Shaping a nanobody against a bacterial RNA-binding protein

The target was an RNA-binding protein from Hyphomicrobiales, possibly a single domain of it. Its binding site combined a short helix with neighbouring strands and loops. The binder was a 122-residue nanobody with three variable loops, CDR1 to CDR3. Nothing was tested at the bench: all structures and effects on binding were model predictions.

Target sequence: MGRRGSSREPDAGDSGGLDTLRLDKWIWFARFQRAREACAELVRKGHVRVNGRRVTQPGSVVRIGDVLTLALPGETRVVEVISLAERREGSEAAAMLYRILESSSRQGRKND

Starting nanobody: QVQLVESGGGSVQPGGSLRLSCVVSGYTSNIIAYGWFRQVPGKGLEWVSGISRSSGKTYYADSVKGRFTISQDNAKNTVYLQMNSLKPEDTAMYYCAAIVALGGGELVEEYWGKGTQVTVSS

Co-folded model of the target and the binder:
Amino acid sequence: MGRRGSSREPDAGDSGGLDTLRLDKWIWFARFQRAREACAELVRKGHVRVNGRRVTQPGSVVRIGDVLTLALPGETRVVEVISLAERREGSEAAAMLYRILESSSRQGRKND
Amino acid sequence: QVQLVESGGGSVQPGGSLRLSCVVSGYTSNIIAYGWFRQVPGKGLEWVSGISRSSGKTYYADSVKGRFTISQDNAKNTVYLQMNSLKPEDTAMYYCAAIVALGGGELVEEYWGKGTQVTVSS
């Protein structure tokens, strides 16, 4: 799904698509929700924080380095945005868009 | 659990090359992708490159496209990063990561190595 046609360069009028991406699109590209509309609704319902601030506008921008808190069905995840994308790809590509922020006791350990 | 050990870091002059290796051990059957990340002094963690374990499709950050090449040898559970045309801004601690699928969903776990230092200076 997504826009008609393939991924492309930022549209005219964008604030600089390679440097930013809409919050709802990023969540969808990162595969935190399966349905495009569910990503926008997650944001509208106040289930997403960006850098600790609750964000309810699905068109809010995210940048590399932003920290998102996602209140997903059944769990909460805190992730750092590592990369942006122009389209939704498979699970492997989606996993490259973020890292999971964690204490060393939860999942694989981070270096000191 | 998955363990990753990076090697091949060192000091090199600008324009030089290094090849990083990452040997992966433990329970590897659910690994879906590998990635290289770096922490540049004065900046946060930066994604460098990724590779799909099954398809071999590669991905690169814009800052390294055309200079770095990720590859894998799944028979040896080893991931490589060939770094050519190195610049001072490539100086960083480089980490290898394995992305492991959790059963039944799109959620993943991440396992990280301890890193290998790359220093590019004249």
């Amino acid at each position: 799904m997504g826009r008609r046609g393939s991924s492309r360069e930022p549209d005219a009028g964008d604030s600089g698509g390679l440097d930013t991406l809409r919050l709802d699109k990023w969540i969808w590209f990162a595969r935190f929700q399966r349905a495009r509309e569910a990503c926008a609704e997650l944001v509208r319902k106040g289930h997403v924080r960006v850098n600790g601030r609750r964000v309810t506008q699905p068109g809010s921008v995210v940048r590399i380095g932003d920290v998102l808190t996602l209140a997903l069905p059944g769990e909460t995840r805190v992730v750092e945005v590592i990369s942006l994308a122009e389209r939704r790809e498979g699970s492997e590509a989606a996993a490259m868009l973020y890292r999971i922020l964690e204490s060393s006791s939860r999942q694989g350990r981070k270096n000191d | 659990q998955v363990q990753l050990v990076e090697s091949g870091g060192g000091s090199v002059q600008p324009g030089g090359s290094l090849r990083l290796s990452c040997v992966v051990s433990g329970y590897t059957s659910n690994i879906i992708a590998y990635g290289w990340f770096r922490q540049v002094p004065g900046k946060g963690l930066e994604w460098v490159s990724g590779i799909s374990r099954s398809s071999g499709k590669t991905y690169y950050a814009d800052s390294v496209k055309g200079r770095f090449t990720i590859s894998q040898d799944n028979a040896k559970n080893t991931v490589y990063l060939q770094m050519n045309s190195l610049k001072p801004e490539d100086t960083a601690m480089y980490y290898c990561a394995a992305i492991v699928a959790l059963g039944g969903g799109e959620l993943v776990e991440e396992y990280w190595g301890k890193g290998t230092q790359v220093t590019v200076s004249s």

Numbering runs sequentially along each chain. Initially, the binder's CDR1 and CDR2 met target Glu92 in the helix, its framework lay against Ile82, Met96 and Arg99, and CDR3 reached Arg31, Glu75, Arg77 and Ile100. Each trial made substitutions in the best design so far, the incumbent, and was compared with it.

1. Binder Tyr59 in CDR2 was changed to Lys, and Glu110 in CDR3 to Asp. Tyr59 had grazed target Glu89 and Ala93, while Glu110 had rested against Arg99 and Ile100, hydrogen-bonding to the latter's backbone. The pair sharply lowered predicted affinity and was discarded. No reliable pose emerged. The shorter Asp may have fallen short of the backbone, but Lys59 could also have been responsible.

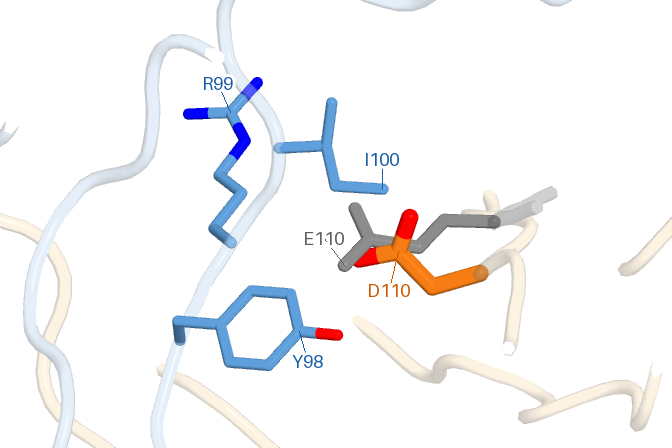
Glu110 to Asp beside target Tyr98, Arg99 and Ile100, with the old side chain gray, the new one orange and target residues blue. Here and below, any dashes link polar atoms that lie close in one sampled model; the text goes by what most predictions agree on, which may be fewer bonds.

2. Binder Gly35 in CDR1, which had only brushed target Met96, was changed to Gln. Predicted binding went up, and this became the incumbent. The pose shifted and Gln35 settled against Met96, probably filling space that glycine had left empty.

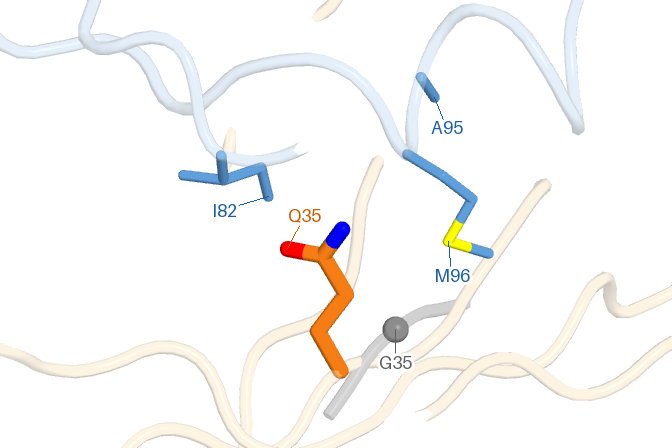
Gly35 to Gln near target Ile82, Ala95 and Met96.

3. Binder Ser52 in CDR2, which had lain against target Glu92, was changed to His. Modelled binding was about unchanged, so the incumbent stayed. His52 contacted Glu92, Ala93 and Met96 and hydrogen-bonded to the Glu92 backbone. Binder Arg53 gained a backbone hydrogen bond to Glu92 while Ser54 lost a hydrogen bond to it, so gains and losses may have cancelled.

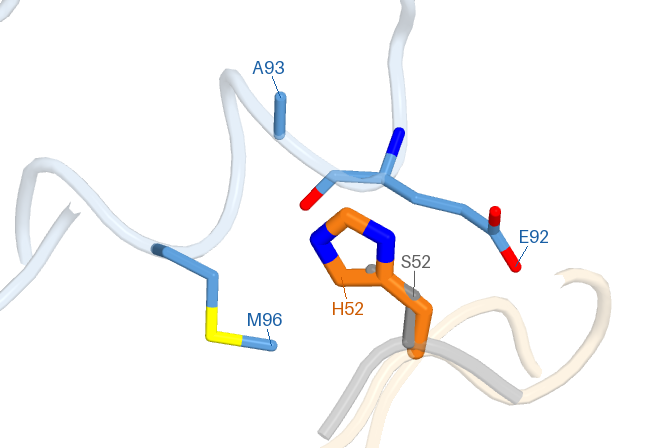
Ser52 to His beside target Glu92, Ala93 and Met96.

4. Binder Glu109 in CDR3, in glancing contact with target Ile100, was changed to Phe. This lowered predicted affinity and was not kept. In a shifted pose, Phe109 met target Gln107 and binder Val108 reached Ile100. However, binder Glu106 lost its salt bridge with Arg31 and Leu107 left Glu75, losses that probably outweighed the new packing.

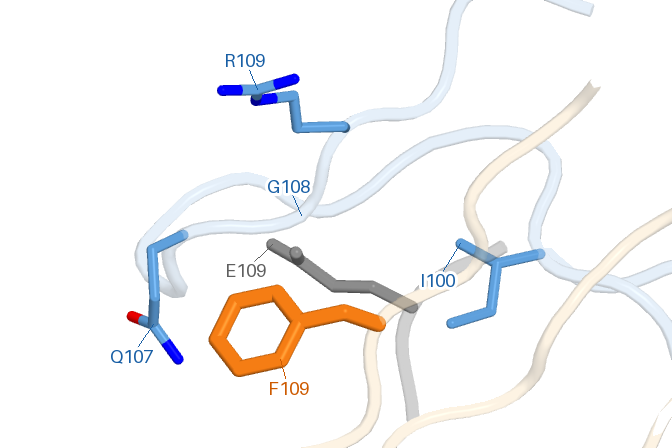
Glu109 to Phe near target Ile100, Gln107 and Arg109.

5. Binder Glu110, the hydrogen-bonding partner of the target's Ile100 backbone, was changed to Trp. Computed binding fell steeply, and the variant was dropped. The model found no convincing complex. A broad, rigid ring was probably a poor replacement for a slender side chain with a polar tip.

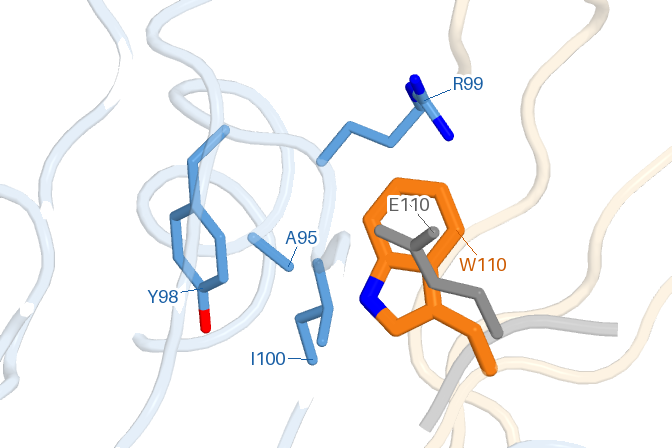
Glu110 to Trp beside target Ala95, Tyr98, Arg99 and Ile100.

6. Binder Ile32 in CDR1 was changed to Met, and Ile51 in CDR2 to Phe. Ile32 had nestled against target Ser91 and Glu92, whereas Ile51 had hardly reached Met96. Predicted binding was greatly reduced, and neither was retained. The binder could not be placed reliably. Both substitutions preserved hydrophobicity, which suggested a problem of shape at one position or both.

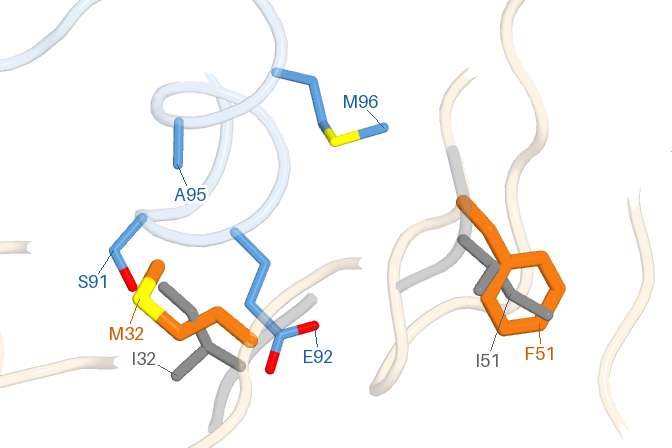
Ile32 to Met and Ile51 to Phe near target Ser91, Glu92 and Met96.

7. Binder Ser52 was changed to Tyr, and Leu107 in CDR3 to Lys. Ser52 had touched target Glu92, and Leu107 had lain against Glu75 and Arg77. Together they cut predicted affinity severely and were rejected. The pose became uncertain. Tyr may have exceeded the space that accommodated His, or Lys may have been repelled by Arg77.

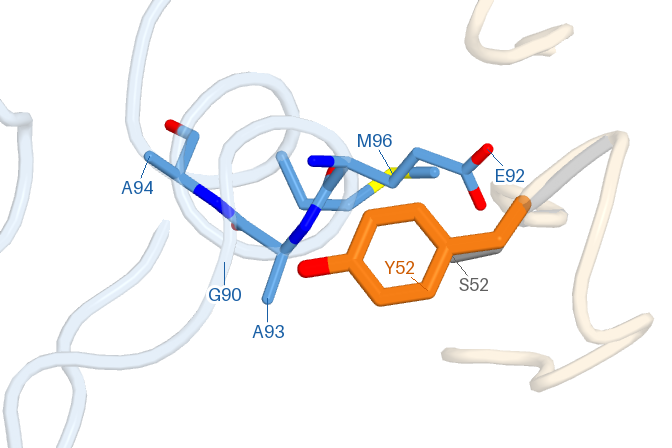
Ser52 to Tyr, laid onto the incumbent's pose, near target Glu92, Ala93 and Met96.

8. Binder Gly50 in CDR2, which had skimmed target Met96, was changed to Lys. Modelled binding dropped sharply, and the incumbent stood. No dependable pose remained. There was probably little room for a long, charged side chain against this largely nonpolar stretch of the helix.

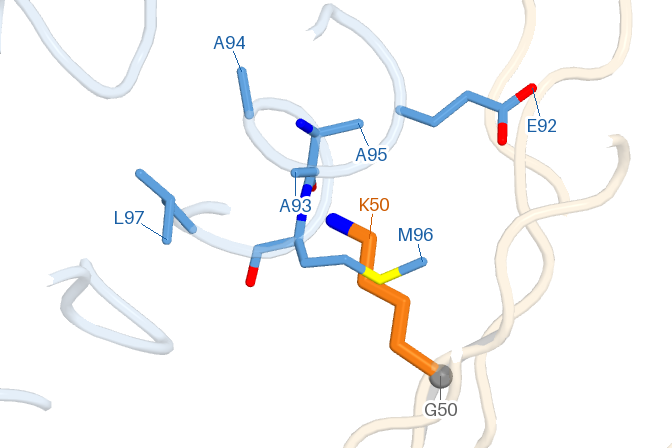
Gly50 to Lys, laid onto the incumbent's pose, beside target Glu92 through Leu97.

9. In CDR3, binder Val108 was changed to Asn and Glu110 to Arg. Val108 had contacted target Tyr98 and made a backbone hydrogen bond to Arg77, while Glu110 had met Arg99 and Ile100. Predicted binding was much weaker, and the pair was set aside. No credible complex formed. Placing a positive charge near Arg99 and losing nonpolar contact with Tyr98 were both plausible causes.

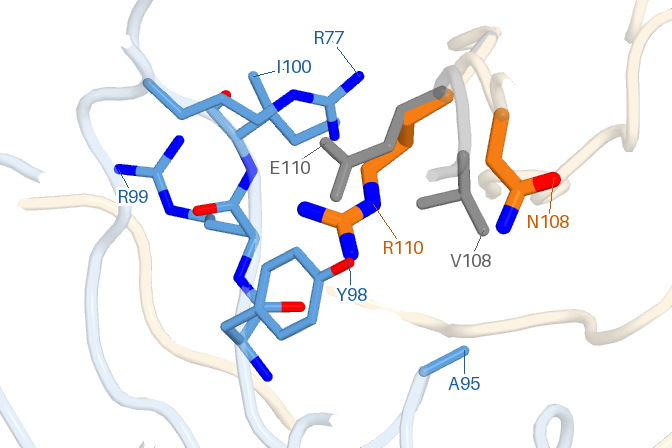
Val108 to Asn and Glu110 to Arg, laid onto the incumbent's pose, near target Arg77, Tyr98, Arg99 and Ile100.

10. Binder Ser54 in CDR2 was changed to Asn, and Glu110 to Lys. They had hydrogen-bonded to target Glu92 and the Ile100 backbone, respectively. The substitutions greatly lowered predicted affinity and were discarded. The model settled on no firm pose, perhaps because polar contacts on two loops were disturbed at once.

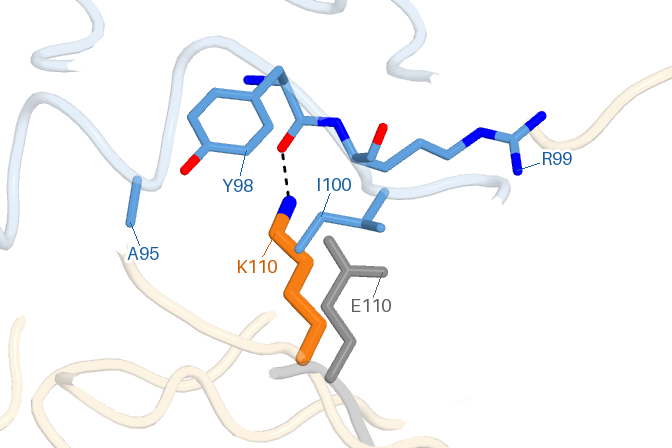
Glu110 to Lys beside target Ala95, Tyr98, Arg99 and Ile100.

11. Binder Ser55 in CDR2 was changed to Tyr, and Glu106 in CDR3 to Asp. Ser55 had scarcely touched target Glu92, and Glu106 had formed a salt bridge with Arg31. Computed binding rose, making this the incumbent. Tyr55 lay against Glu92, Asp106 preserved the salt bridge, and binder Arg53 gained a backbone hydrogen bond to Glu92. Fuller contact around Glu92 may have helped, although neither substitution was tested alone.

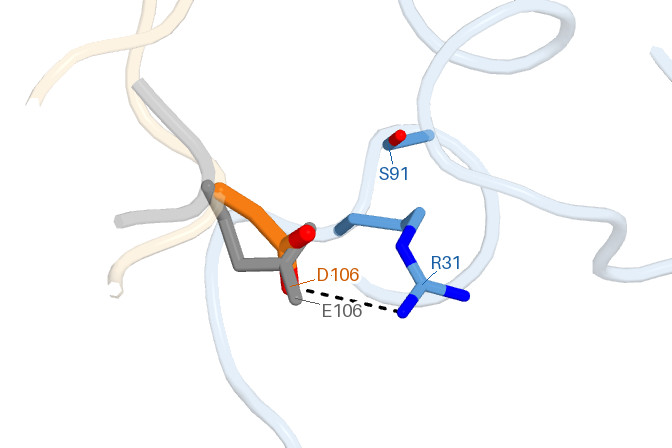
Glu106 to Asp near target Arg31 and Ser91.

12. Binder Arg53 in CDR2 was changed to Lys, and Val108 to Ile. They had made backbone hydrogen bonds to target Glu92 and Arg77, respectively, and Val108 had also touched Tyr98. Predicted binding was reduced, so the incumbent remained. Lys53 kept its bond. Ile108 contacted Tyr98 and Ile100 but lost the bond to Arg77, and binder Leu107 also left Arg77. The larger side chain may have pulled CDR3 away from that strand.

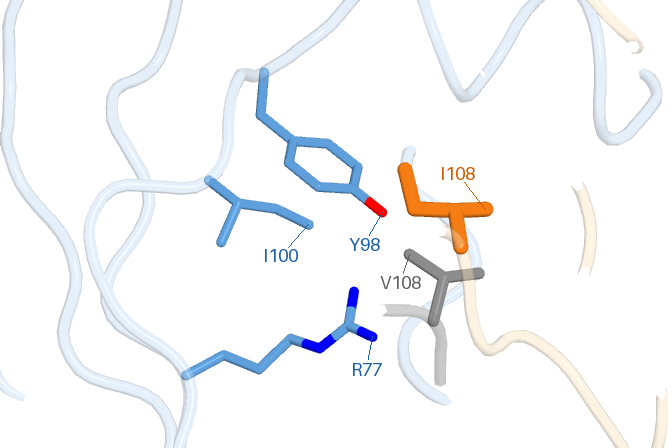
Val108 to Ile beside target Arg77, Tyr98 and Ile100.

13. In CDR1, binder Asn30 was changed to Lys and Tyr34 to Pro. Asn30 had no consistent target contact, and Tyr34 had only grazed Met96. The pair lowered predicted affinity drastically and was not kept. No trustworthy pose was found. Such sparse contacts did not explain the result, though proline may have distorted the binder's own backbone.

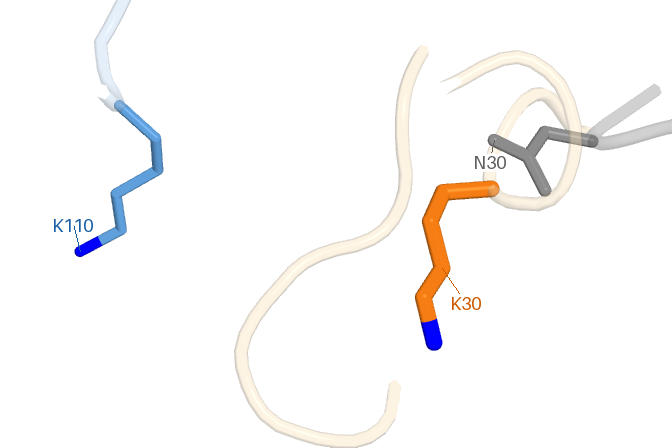
Asn30 to Lys, shown with target Lys110.

14. Binder Glu110, still against target Arg99 and Ile100, was changed to Gln. Modelled binding went down, and the incumbent held. Gln110 kept the same contacts, including the backbone hydrogen bond, but the pose shifted. Binder Ala33 reached Met96, while Gln35 lost a hydrogen bond to the Ala95 backbone. That loss, or the removal of a negative charge near Arg99, may have been the cost.

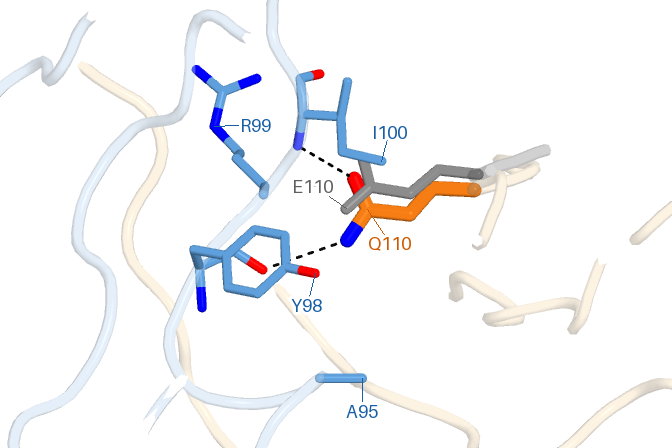
Glu110 to Gln beside target Ala95, Tyr98, Arg99 and Ile100.

15. Binder Gly50, at the edge of target Met96, was changed to Arg, and Glu110, against Arg99 and Ile100, to Val. Predicted binding was far poorer, and both were rejected. The model gave no secure placement. Arg probably crowded the helix as Lys had, and Val had no side-chain group able to hydrogen-bond.

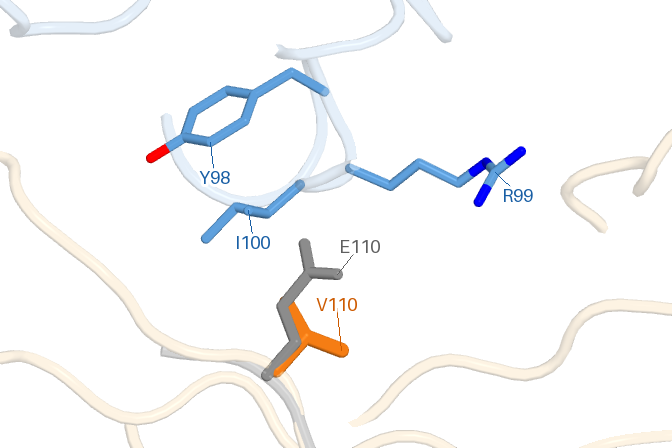
Glu110 to Val, laid onto the incumbent's pose, beside target Tyr98, Arg99 and Ile100.

16. Binder Gln35 was returned to Gly, and Glu110 was changed to Gln. Gln35 had touched target Met96 and hydrogen-bonded to the Ala95 backbone, while Glu110 had contacted Arg99 and bonded to the Ile100 backbone. The combination raised predicted affinity and became the incumbent. In a shifted pose, Gly35 only brushed Met96, but Gln110 hydrogen-bonded to the backbones of Ala95, Tyr98 and Ile100, its amide being both donor and acceptor. Binder Phe37 moved from Arg99 to Met96, Leu45 replaced Trp47 against Ile82, and Ser52 lost a hydrogen bond to Glu92. This variant differed from that of trial 14 only at position 35, so removing Gln35 probably freed Gln110 to reach Ala95.

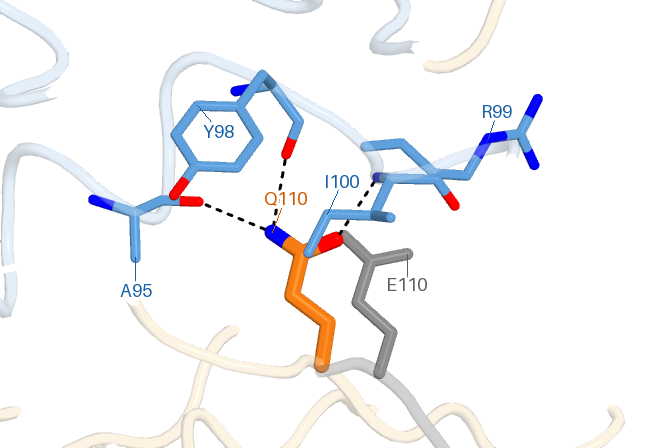
Glu110 to Gln with target Ala95, Tyr98, Arg99 and Ile100.

The design from trial 16 was the best overall, with a confidently modelled interface and far better predicted binding than the start. It carried Ser55 to Tyr, Glu106 to Asp and Glu110 to Gln.

Final nanobody: QVQLVESGGGSVQPGGSLRLSCVVSGYTSNIIAYGWFRQVPGKGLEWVSGISRSYGKTYYADSVKGRFTISQDNAKNTVYLQMNSLKPEDTAMYYCAAIVALGGGDLVEQYWGKGTQVTVSS

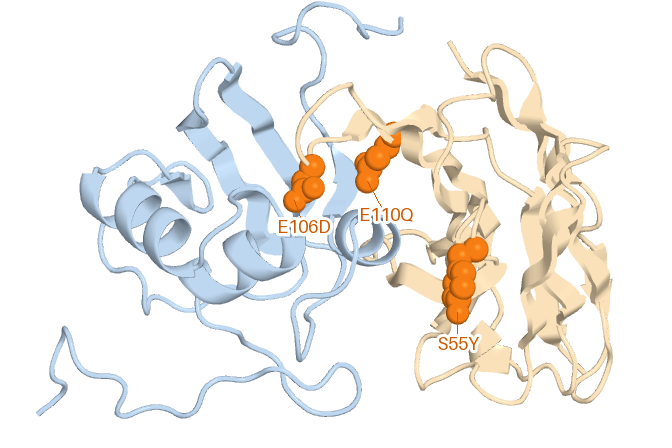
The final complex, with the target pale blue, the binder pale orange and side chains differing from the start as orange spheres.

Against this target, the predictions favored a slender, polar side chain at binder position 110 to meet the backbone from Ala95 to Ile100: Gln when position 35 was Gly, but Glu when it was Gln. Elsewhere in CDR3, they favored an acid at 106 for target Arg31, Leu107 and Val108 along the Arg77 strand, and Glu109, which finally formed salt bridges with Arg77 and Arg106. Binder Phe37, Leu45, Trp47 and Trp112 supplied nonpolar surface for target Ile82, Met96 and Arg99, while Ile32, Ala33 and Ser52 surrounded Glu92. Tyr55 was supported only in combination with Asp106.

The predictions argued against long, positive side chains at binder position 50, Phe at 109 and Trp at 110. Asp, Arg, Lys and Val at 110, and Pro at 34, also appeared unfavorable, although each was tried only alongside another substitution.